# Nanobody mutations at the surface of the Vsr endonuclease

The target, DNA mismatch endonuclease Vsr from Enterobacterales: MADIVDKTTRSKIMSQVRSTNTKPELIIRKGLYEQGFRYRLYRTDLPGKPDLCLAKYKAVIFIHGCQWHWHGCPRSRMPATNIDYWKNKIERNIIRDRQHIQQLLNKEWRILIIWECAIKKSLLTQTLLLTQQWLCNGNLRYNQIEPLNKREVLLTEAKLLSDDDF

The starting binder, a 116-residue nanobody: QVQLQESGGGLVQAGGSLRLSCAASGNLSSFTSLGWYRQAPGKEREFVAGILGRDTAYADSVKGRFTISRDNAKNTVYLQMNSLKPEDTAVYYCAAFGPRPGGDYWGQGTQVTVSS

Modelled complex:
């Protein structure tokens, strides 16, 4: 009885906390694996717990939800209720992300950010192609993939946010 | 080790067509993806078209006008460019990517110039 209630309650909680088991993360993992890339998941010894760690490429990949890791796209909207709570949460996420990125860069890791808004059906093939380009080119250190428009994504240089950006 | 050589570039009038070819010295089937990129003067190199397995993708600016294809028997990648515009003027590069680190291979480029 208690075990059944715990599983039902746990399942409901997990469906509300989609950031740890989001569909975009699974889509990218499957796409890379099918193309012959191999990686480790859940490297808890690395800052920020990257979604993928490809040690042969000296690379980690973060798949960021636009709402929680805000980068200015339309999906970065504030929720309508509890505005102060969500604003503070987004600001804390940005500061934490900056710290983790800096720690990874200091350890000589290459970092790719793939934004959730770049992981939809019409954009997925481009996103995977750009991811491969980035992985194979060891000179690219800190980059992101985000939509330019509804039909196109770009691989661009990413920037560490400073305190002035808050 | 793998060499890519583009050909088929040149001067063409707006509205015209060109077909670029990219001959590979290695086996094209050994790569995970193939692509065409371009670089206009003073601009960064940008993605044009790519093949990923059985799927293709195109930059928005060329969708419906350009077609990427491959012929494994000839070890060749093609870019058919129709309805060319002056904005398509650039050096076009063929690229191939493998899953191994350092597995990005690039051609030397071929100039495409579209006159208005």
């Amino acid at each position: 009885m208690a075990d059944i209630v715990d599983k039902t309650t746990r399942s409901k909680i997990m469906s509300q906390v989609r950031s740890t088991n989001t569909k975009p993360e699974l889509i990218i993992r499957k796409g890379l694996y099918e193309q012959g890339f191999r990686y480790r998941l859940y490297r808890t010894d690395l800052p920020g717990k990257p979604d993928l760690c490809l040690a042969k490429y000296k690379a980690v990949i973060f798949i960021h939800g636009c709402q929680w890791h805000w980068h200015g796209c339309p999906r970065s909207r504030m929720p309508a209720t509890n505005i102060d709570y969500w604003k503070n949460k987004i600001e804390r996420n940005i500061i934490r992300d900056r710290q983790h990125i800096q720690q990874l860069l200091n350890k000589e890791w290459r970092i790719l950010i793939i934004w959730e808004c770049a992981i939809k059906k019409s954009l997925l093939t481009q996103t995977l192609l750009l991811t491969q380009q980035w992985l194979c080119n060891g000179n690219l250190r800190y980059n992101q993939i985000e939509p330019l428009n509804k039909r196109e994504v770009l691989l661009t240089e990413a920037k560490l946010l400073s305190d002035d950006d808050f | 080790q793998v060499q890519l050589q583009e050909s088929g570039g040149g001067l063409v009038q707006a509205g015209g067509s060109l077909r670029l070819s990219c001959a590979a010295s290695g086996n094209l089937s050994s790569f995970t993806s193939l692509g065409w990129y371009r670089q206009a003067p003073g601009k960064e190199r940008e993605f044009v078209a790519g093949i990923l397995g059985r799927d293709t993708a195109y930059a928005d600016s060329v969708k419906g006008r350009f077609t990427i294809s491959r012929d494994n028997a000839k070890n060749t990648v093609y870019l058919q460019m129709n309805s060319l515009k002056p904005e398509d003027t650039a050096v076009y590069y063929c690229a191939a990517f493998g899953p191994r680190p350092g597995g990005d291979y690039w051609g030397q480029g071929t100039q495409v110039t579209v006159s208005s």

The site was largely helical, including target Gln35, Lys56, Tyr57 and a stretch from Thr125 to Cys136, with Phe37, Arg151 and Glu152 also contributing. Numbering is sequential along each chain, not by an antibody scheme.

All structures and binding outcomes here came from computation, and none was measured. Each step was compared with the parent sequence, the best design up to then.

## Step 1: threonine 32 to glycine

With threonine 32 to glycine in CDR1, the binder was predicted to bind more tightly. Thr32 had rested against target Gln35 and hydrogen-bonded to Gln132, whereas glycine only grazed them. Binder Ser33 gained a backbone hydrogen bond to Gln132, although binder Gly102 lost one to target Cys136. Removing the side chain may have let CDR1 settle more closely against the helix. The mutation was kept.

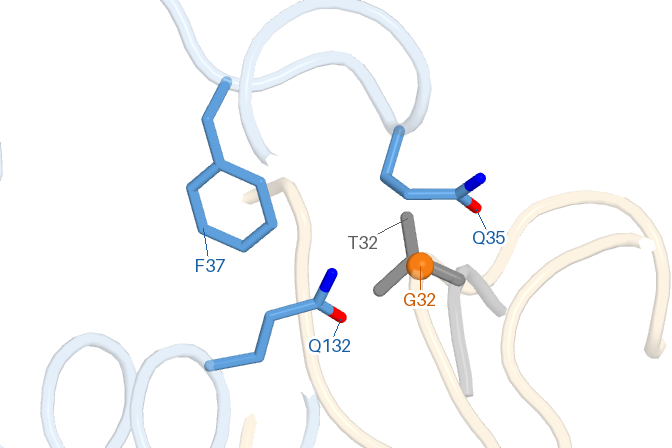
Threonine 32 to glycine beside target Gln35, Phe37 and Gln132, with the old side chain gray, the new residue orange and the target blue. Only one of the repeated predictions is pictured each time, with dashes for its possible hydrogen bonds; the text goes by what most predictions agree on, which may be fewer bonds.

## Step 2: glycine 32 to histidine, serine 33 to leucine

Glycine 32 to histidine with serine 33 to leucine made predicted binding far weaker, and the binder could not be reliably placed. Leucine lacks the hydroxyl that Ser33 had offered target Gln132, and histidine may have crowded the loop. Either could have been responsible.

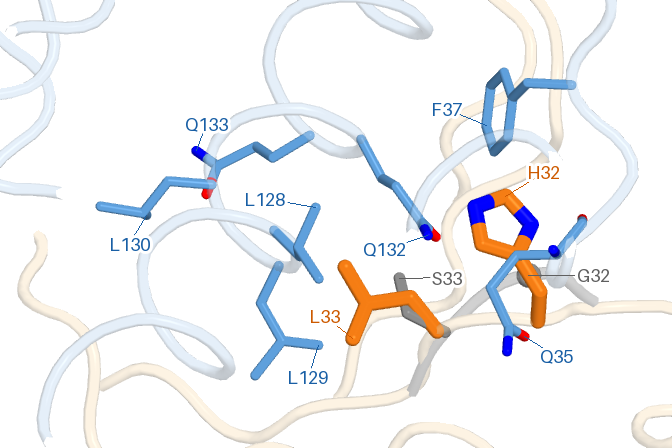
His32 and Leu33 overlaid on the parent pose, near target Gln35, Leu129 and Gln132.

## Step 3: leucine 52 to isoleucine, aspartate 55 to serine

The CDR2 pair leucine 52 to isoleucine and aspartate 55 to serine was superior by the score. Ile52 retained contact with target Gln35, Leu128 and Leu129, though not Thr125 in this model, while Ser55 lay against Thr125 as aspartate had. Isoleucine may have fitted the hydrophobic patch better, or serine may have avoided the cost of partly burying a charge. The contacts did not settle this, and both were carried forward.

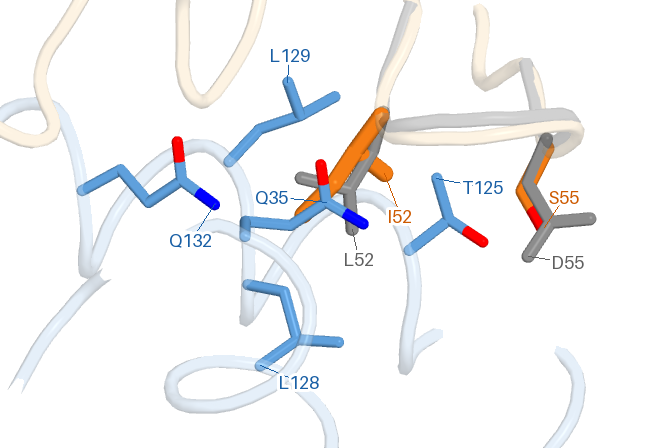
Leucine 52 to isoleucine and aspartate 55 to serine, with target Gln35, Thr125, Leu128 and Leu129.

## Step 4: proline 101 to lysine, glycine 103 to serine

In CDR3, proline 101 to lysine plus glycine 103 to serine proved far inferior by the score, leaving the pose uncertain. Pro101 had nestled against target Lys56 and Tyr57, and Gly103 had brushed Cys136. Lysine could have been repelled by Lys56, and replacing either proline or glycine can alter a loop's shape.

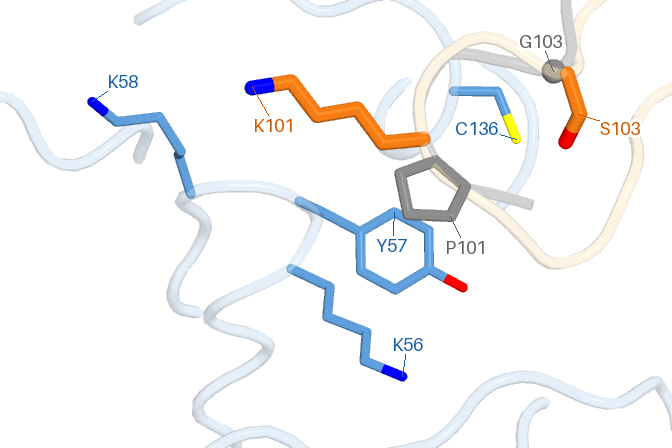
Lys101 and Ser103 overlaid on the parent pose, near target Lys56, Tyr57 and Cys136.

## Step 5: leucine 28 to isoleucine, aspartate 104 to threonine

Predicted binding was stronger after leucine 28 to isoleucine and aspartate 104 to threonine. Position 28, in CDR1, had no consistent target contact before or after. In CDR3, Asp104 had simply leaned on target Cys136, whereas Thr104 hydrogen-bonded to its backbone. Binder Gly32 also gained a backbone hydrogen bond to target Gln132, while binder Phe97 lost contact with that residue. The new bonds plausibly helped, but neither mutation was tested alone. Both joined the parent sequence.

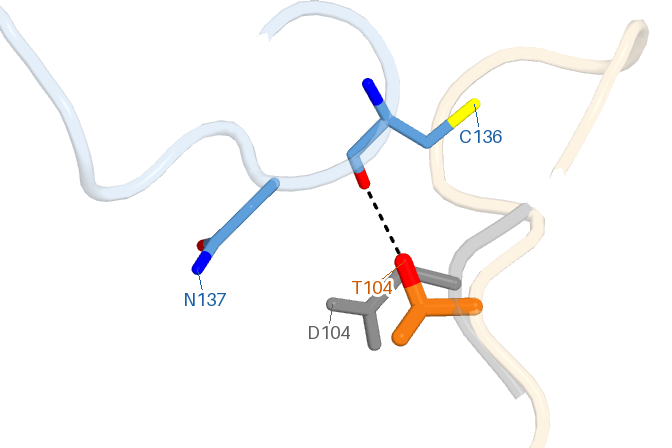
Aspartate 104 to threonine beside target Cys136 and Asn137.

## Step 6: phenylalanine 97 to serine, proline 101 to tyrosine

A variant carrying phenylalanine 97 to serine and proline 101 to tyrosine was predicted to bind much more weakly. No dependable complex emerged. Serine gave up the broad ring that had covered target Gln133, while tyrosine replaced the compact, rigid proline beside Lys56 and Tyr57. Either change might have unseated CDR3.

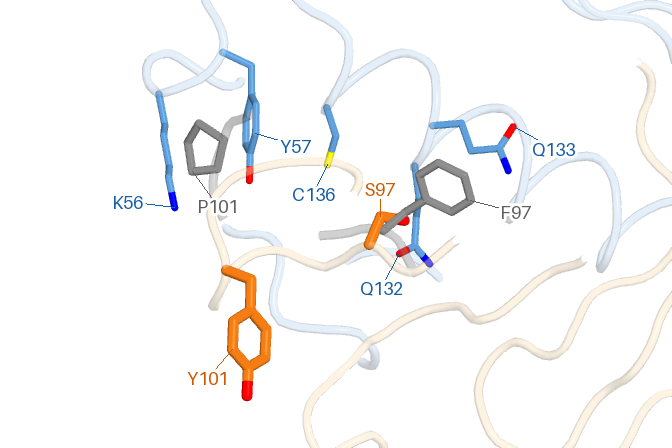
Phenylalanine 97 to serine and proline 101 to tyrosine, with target Lys56, Tyr57 and Gln133.

## Step 7: glycine 32 to tyrosine, serine 55 to lysine

Glycine 32 to tyrosine and serine 55 to lysine together were far inferior by the score, with no trustworthy placement. A large ring may have prevented the backbone at 32 from reaching target Gln132. Ser55 had only skimmed target Thr125 in this parent, but an effect of the long, charged lysine could not be excluded.

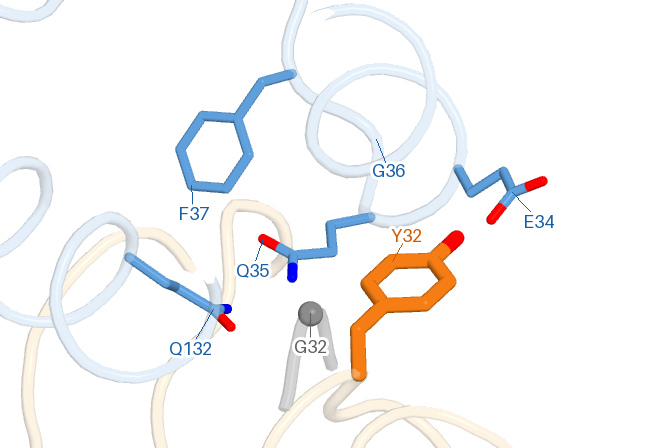
Glycine 32 to tyrosine near target Gln35, Phe37 and Gln132.

## Step 8: isoleucine 52 to methionine

Isoleucine 52 to methionine alone gave much weaker predicted binding. Methionine touched the same target residues as the parent's isoleucine (Gln35, Thr125, Leu128 and Leu129), but the pose shifted. Binder Gly32 and Asp60 lost their backbone hydrogen bonds to target Gln132 and Glu152, respectively, and binder Ala57 left Gln126, although binder Phe97 regained contact with Gln132. Hydrophobicity alone seemed insufficient: the longer, unbranched side chain probably seated the binder differently.

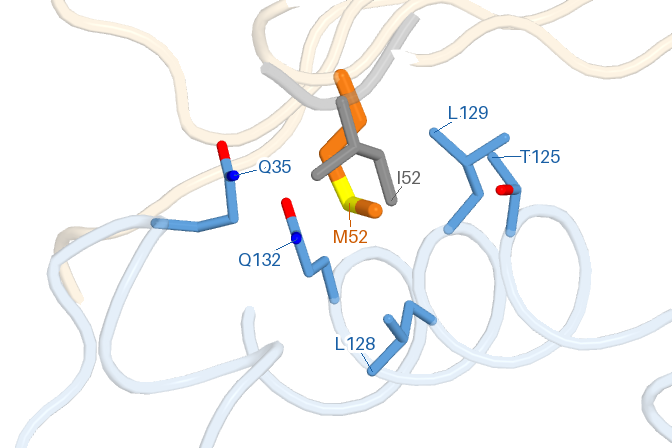
Isoleucine 52 to methionine among target Gln35, Thr125, Leu128 and Leu129.

## Step 9: glycine 32 to threonine, proline 101 to leucine

Combining glycine 32 to threonine with proline 101 to leucine was predicted to weaken binding greatly, and the binder's position became unclear. Threonine reversed step 1 and may have disturbed the backbone bond to target Gln132. Because the starting design had docked with Thr32, the loss of proline against target Lys56 and Tyr57 was also a suspect.

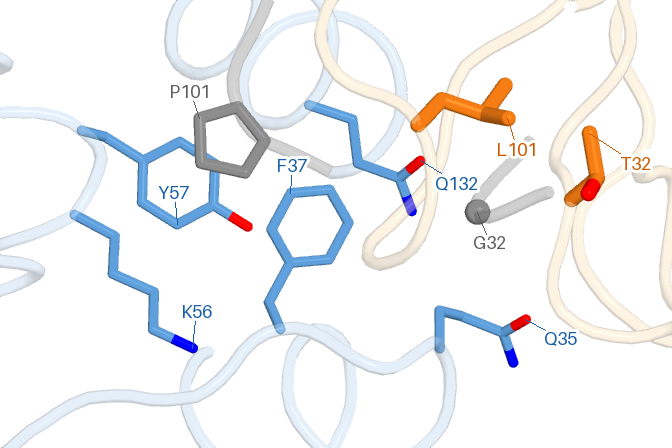
Thr32 and Leu101 overlaid on the parent pose, near target Gln35, Lys56, Tyr57 and Gln132.

## Step 10: glycine 50 to leucine, phenylalanine 97 to serine

Glycine 50 to leucine with phenylalanine 97 to serine was far inferior by the score and yielded no credible pose. Gly50, in CDR2, had lightly touched target Leu129, where there may have been little room for a side chain. Ser97 again removed the ring from target Gln133, so the cause remained ambiguous.

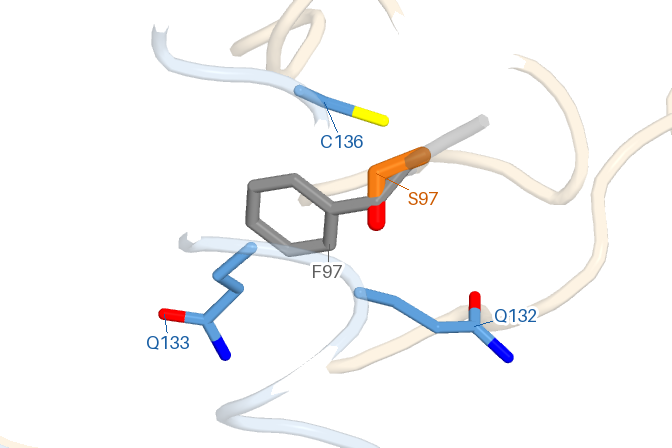
Phenylalanine 97 to serine overlaid on the parent pose, near target Gln132, Gln133 and Cys136.

## Step 11: glycine 53 to histidine, glycine 103 to phenylalanine

Predicted binding became far weaker with glycine 53 to histidine and glycine 103 to phenylalanine, and docking was unreliable. These CDR2 and CDR3 glycines had made glancing contact with target Gln35 and Cys136, respectively. Rings there may have clashed or disfavored backbone angles that glycine adopts easily.

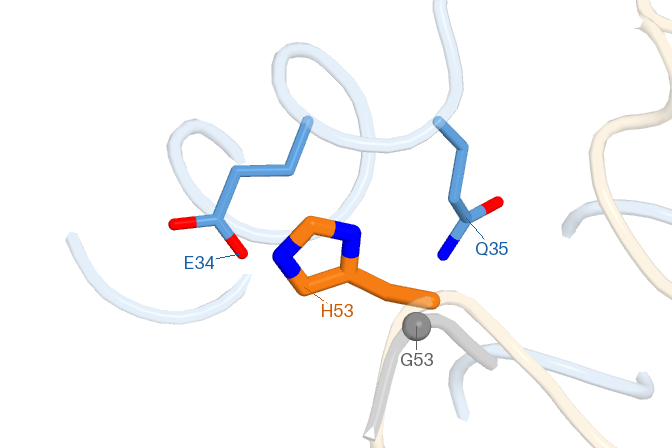
Glycine 53 to histidine beside target Glu34 and Gln35.

## Step 12: glycine 32 to valine, isoleucine 52 to tyrosine

With glycine 32 to valine and isoleucine 52 to tyrosine, the binder was predicted to bind far more weakly, in a different pose. Tyr52 lay against target Leu140 and Leu155 and hydrogen-bonded to the Leu155 backbone. Val32 only grazed Leu155, and the bond from position 32 to target Gln132 was gone. The added bulk probably did not fit the original site.

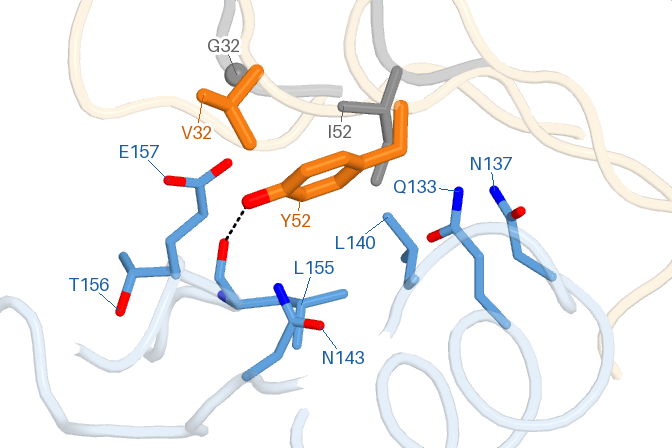
Glycine 32 to valine and isoleucine 52 to tyrosine, with the old binder overlaid on the new pose near target Leu140 and Leu155.

## Step 13: alanine 57 to methionine

On its own, alanine 57 to methionine in CDR2 was far inferior by the score, and no convincing complex formed. Alanine's methyl group had fitted against target Thr125 and Gln126, a space apparently too shallow for methionine.

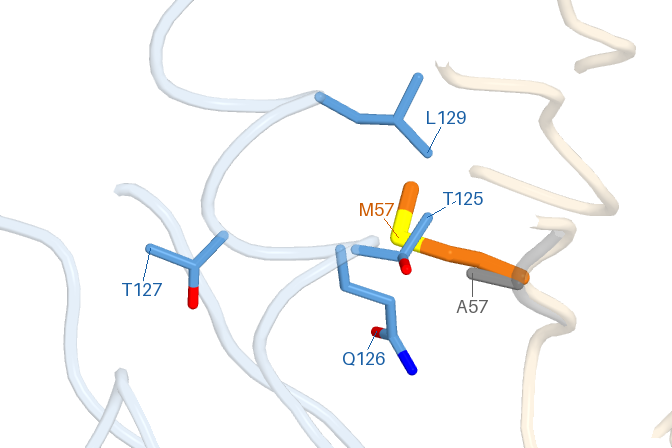
Met57 overlaid on the parent pose, near target Thr125 and Gln126.

## Step 14: phenylalanine 97 to isoleucine, glycine 102 to lysine

Phenylalanine 97 to isoleucine paired with glycine 102 to lysine gave far weaker predicted binding and an unresolved pose. Isoleucine remained hydrophobic but lacked the flat face that had met target Gln133. Lysine put bulk and charge where glycine had just reached target Cys136. Their effects could not be separated.

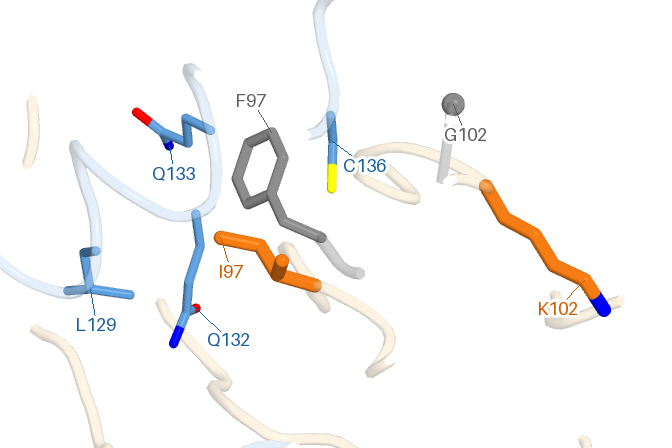
Phenylalanine 97 to isoleucine and glycine 102 to lysine, with target Gln133 and Cys136.

## Step 15: glycine 50 to tryptophan, alanine 57 to methionine

The binder with glycine 50 to tryptophan and alanine 57 to methionine was predicted to bind much more weakly and could not be placed with confidence. Tryptophan may have crowded target Leu129. However, Met57 alone had produced the same outcome, so this step revealed little about position 50.

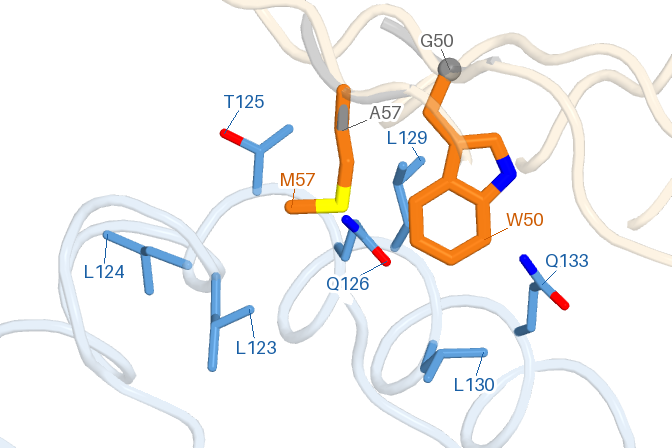
Trp50 and Met57 overlaid on the parent pose, near target Thr125, Gln126 and Leu129.

## The best design

The sequence from step 5 was best overall: QVQLQESGGGLVQAGGSLRLSCAASGNISSFGSLGWYRQAPGKEREFVAGIIGRSTAYADSVKGRFTISRDNAKNTVYLQMNSLKPEDTAVYYCAAFGPRPGGTYWGQGTQVTVSS

It carried Ile28, Gly32, Ile52, Ser55 and Thr104. It was far superior to the start by the score, and its interface was modelled with confidence.

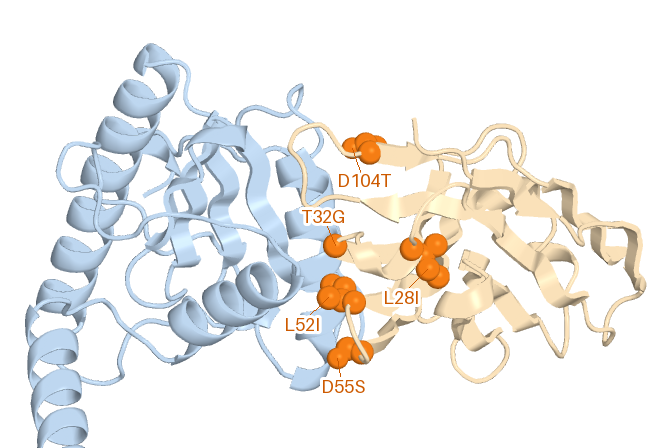
The final complex, with the target pale blue, the binder pale orange and side chains differing from the start as orange spheres.

## What this target wants from a binder

The predictions favored a close fit along the target's helical surface. In CDR1, this meant glycine at 32 and a small polar serine at 33, both hydrogen-bonding to target Gln132. In CDR2, it meant a compact, branched hydrophobic residue at 52 against target Leu128 and Leu129, and a small alanine at 57 against Thr125 and Gln126.

The favored CDR3 kept aromatic Phe97 on target Gln133, Pro99 by Phe37 and rigid Pro101 against Lys56 and Tyr57, with Thr104 hydrogen-bonding to the Cys136 backbone. Framework contacts were present but never varied: binder Tyr37 hydrogen-bonded to target Gln133, binder Phe47 covered Gln126 and Leu129, and binder Asp60 formed a salt bridge with Arg151.

The clearest mutations to avoid, according to the predictions, were methionine at 52 or 57, each tested alone. Replacing binder Phe97 or Pro101, or enlarging the glycines at 32, 50, 53, 102 or 103, was also disfavored, though that evidence came from paired mutations.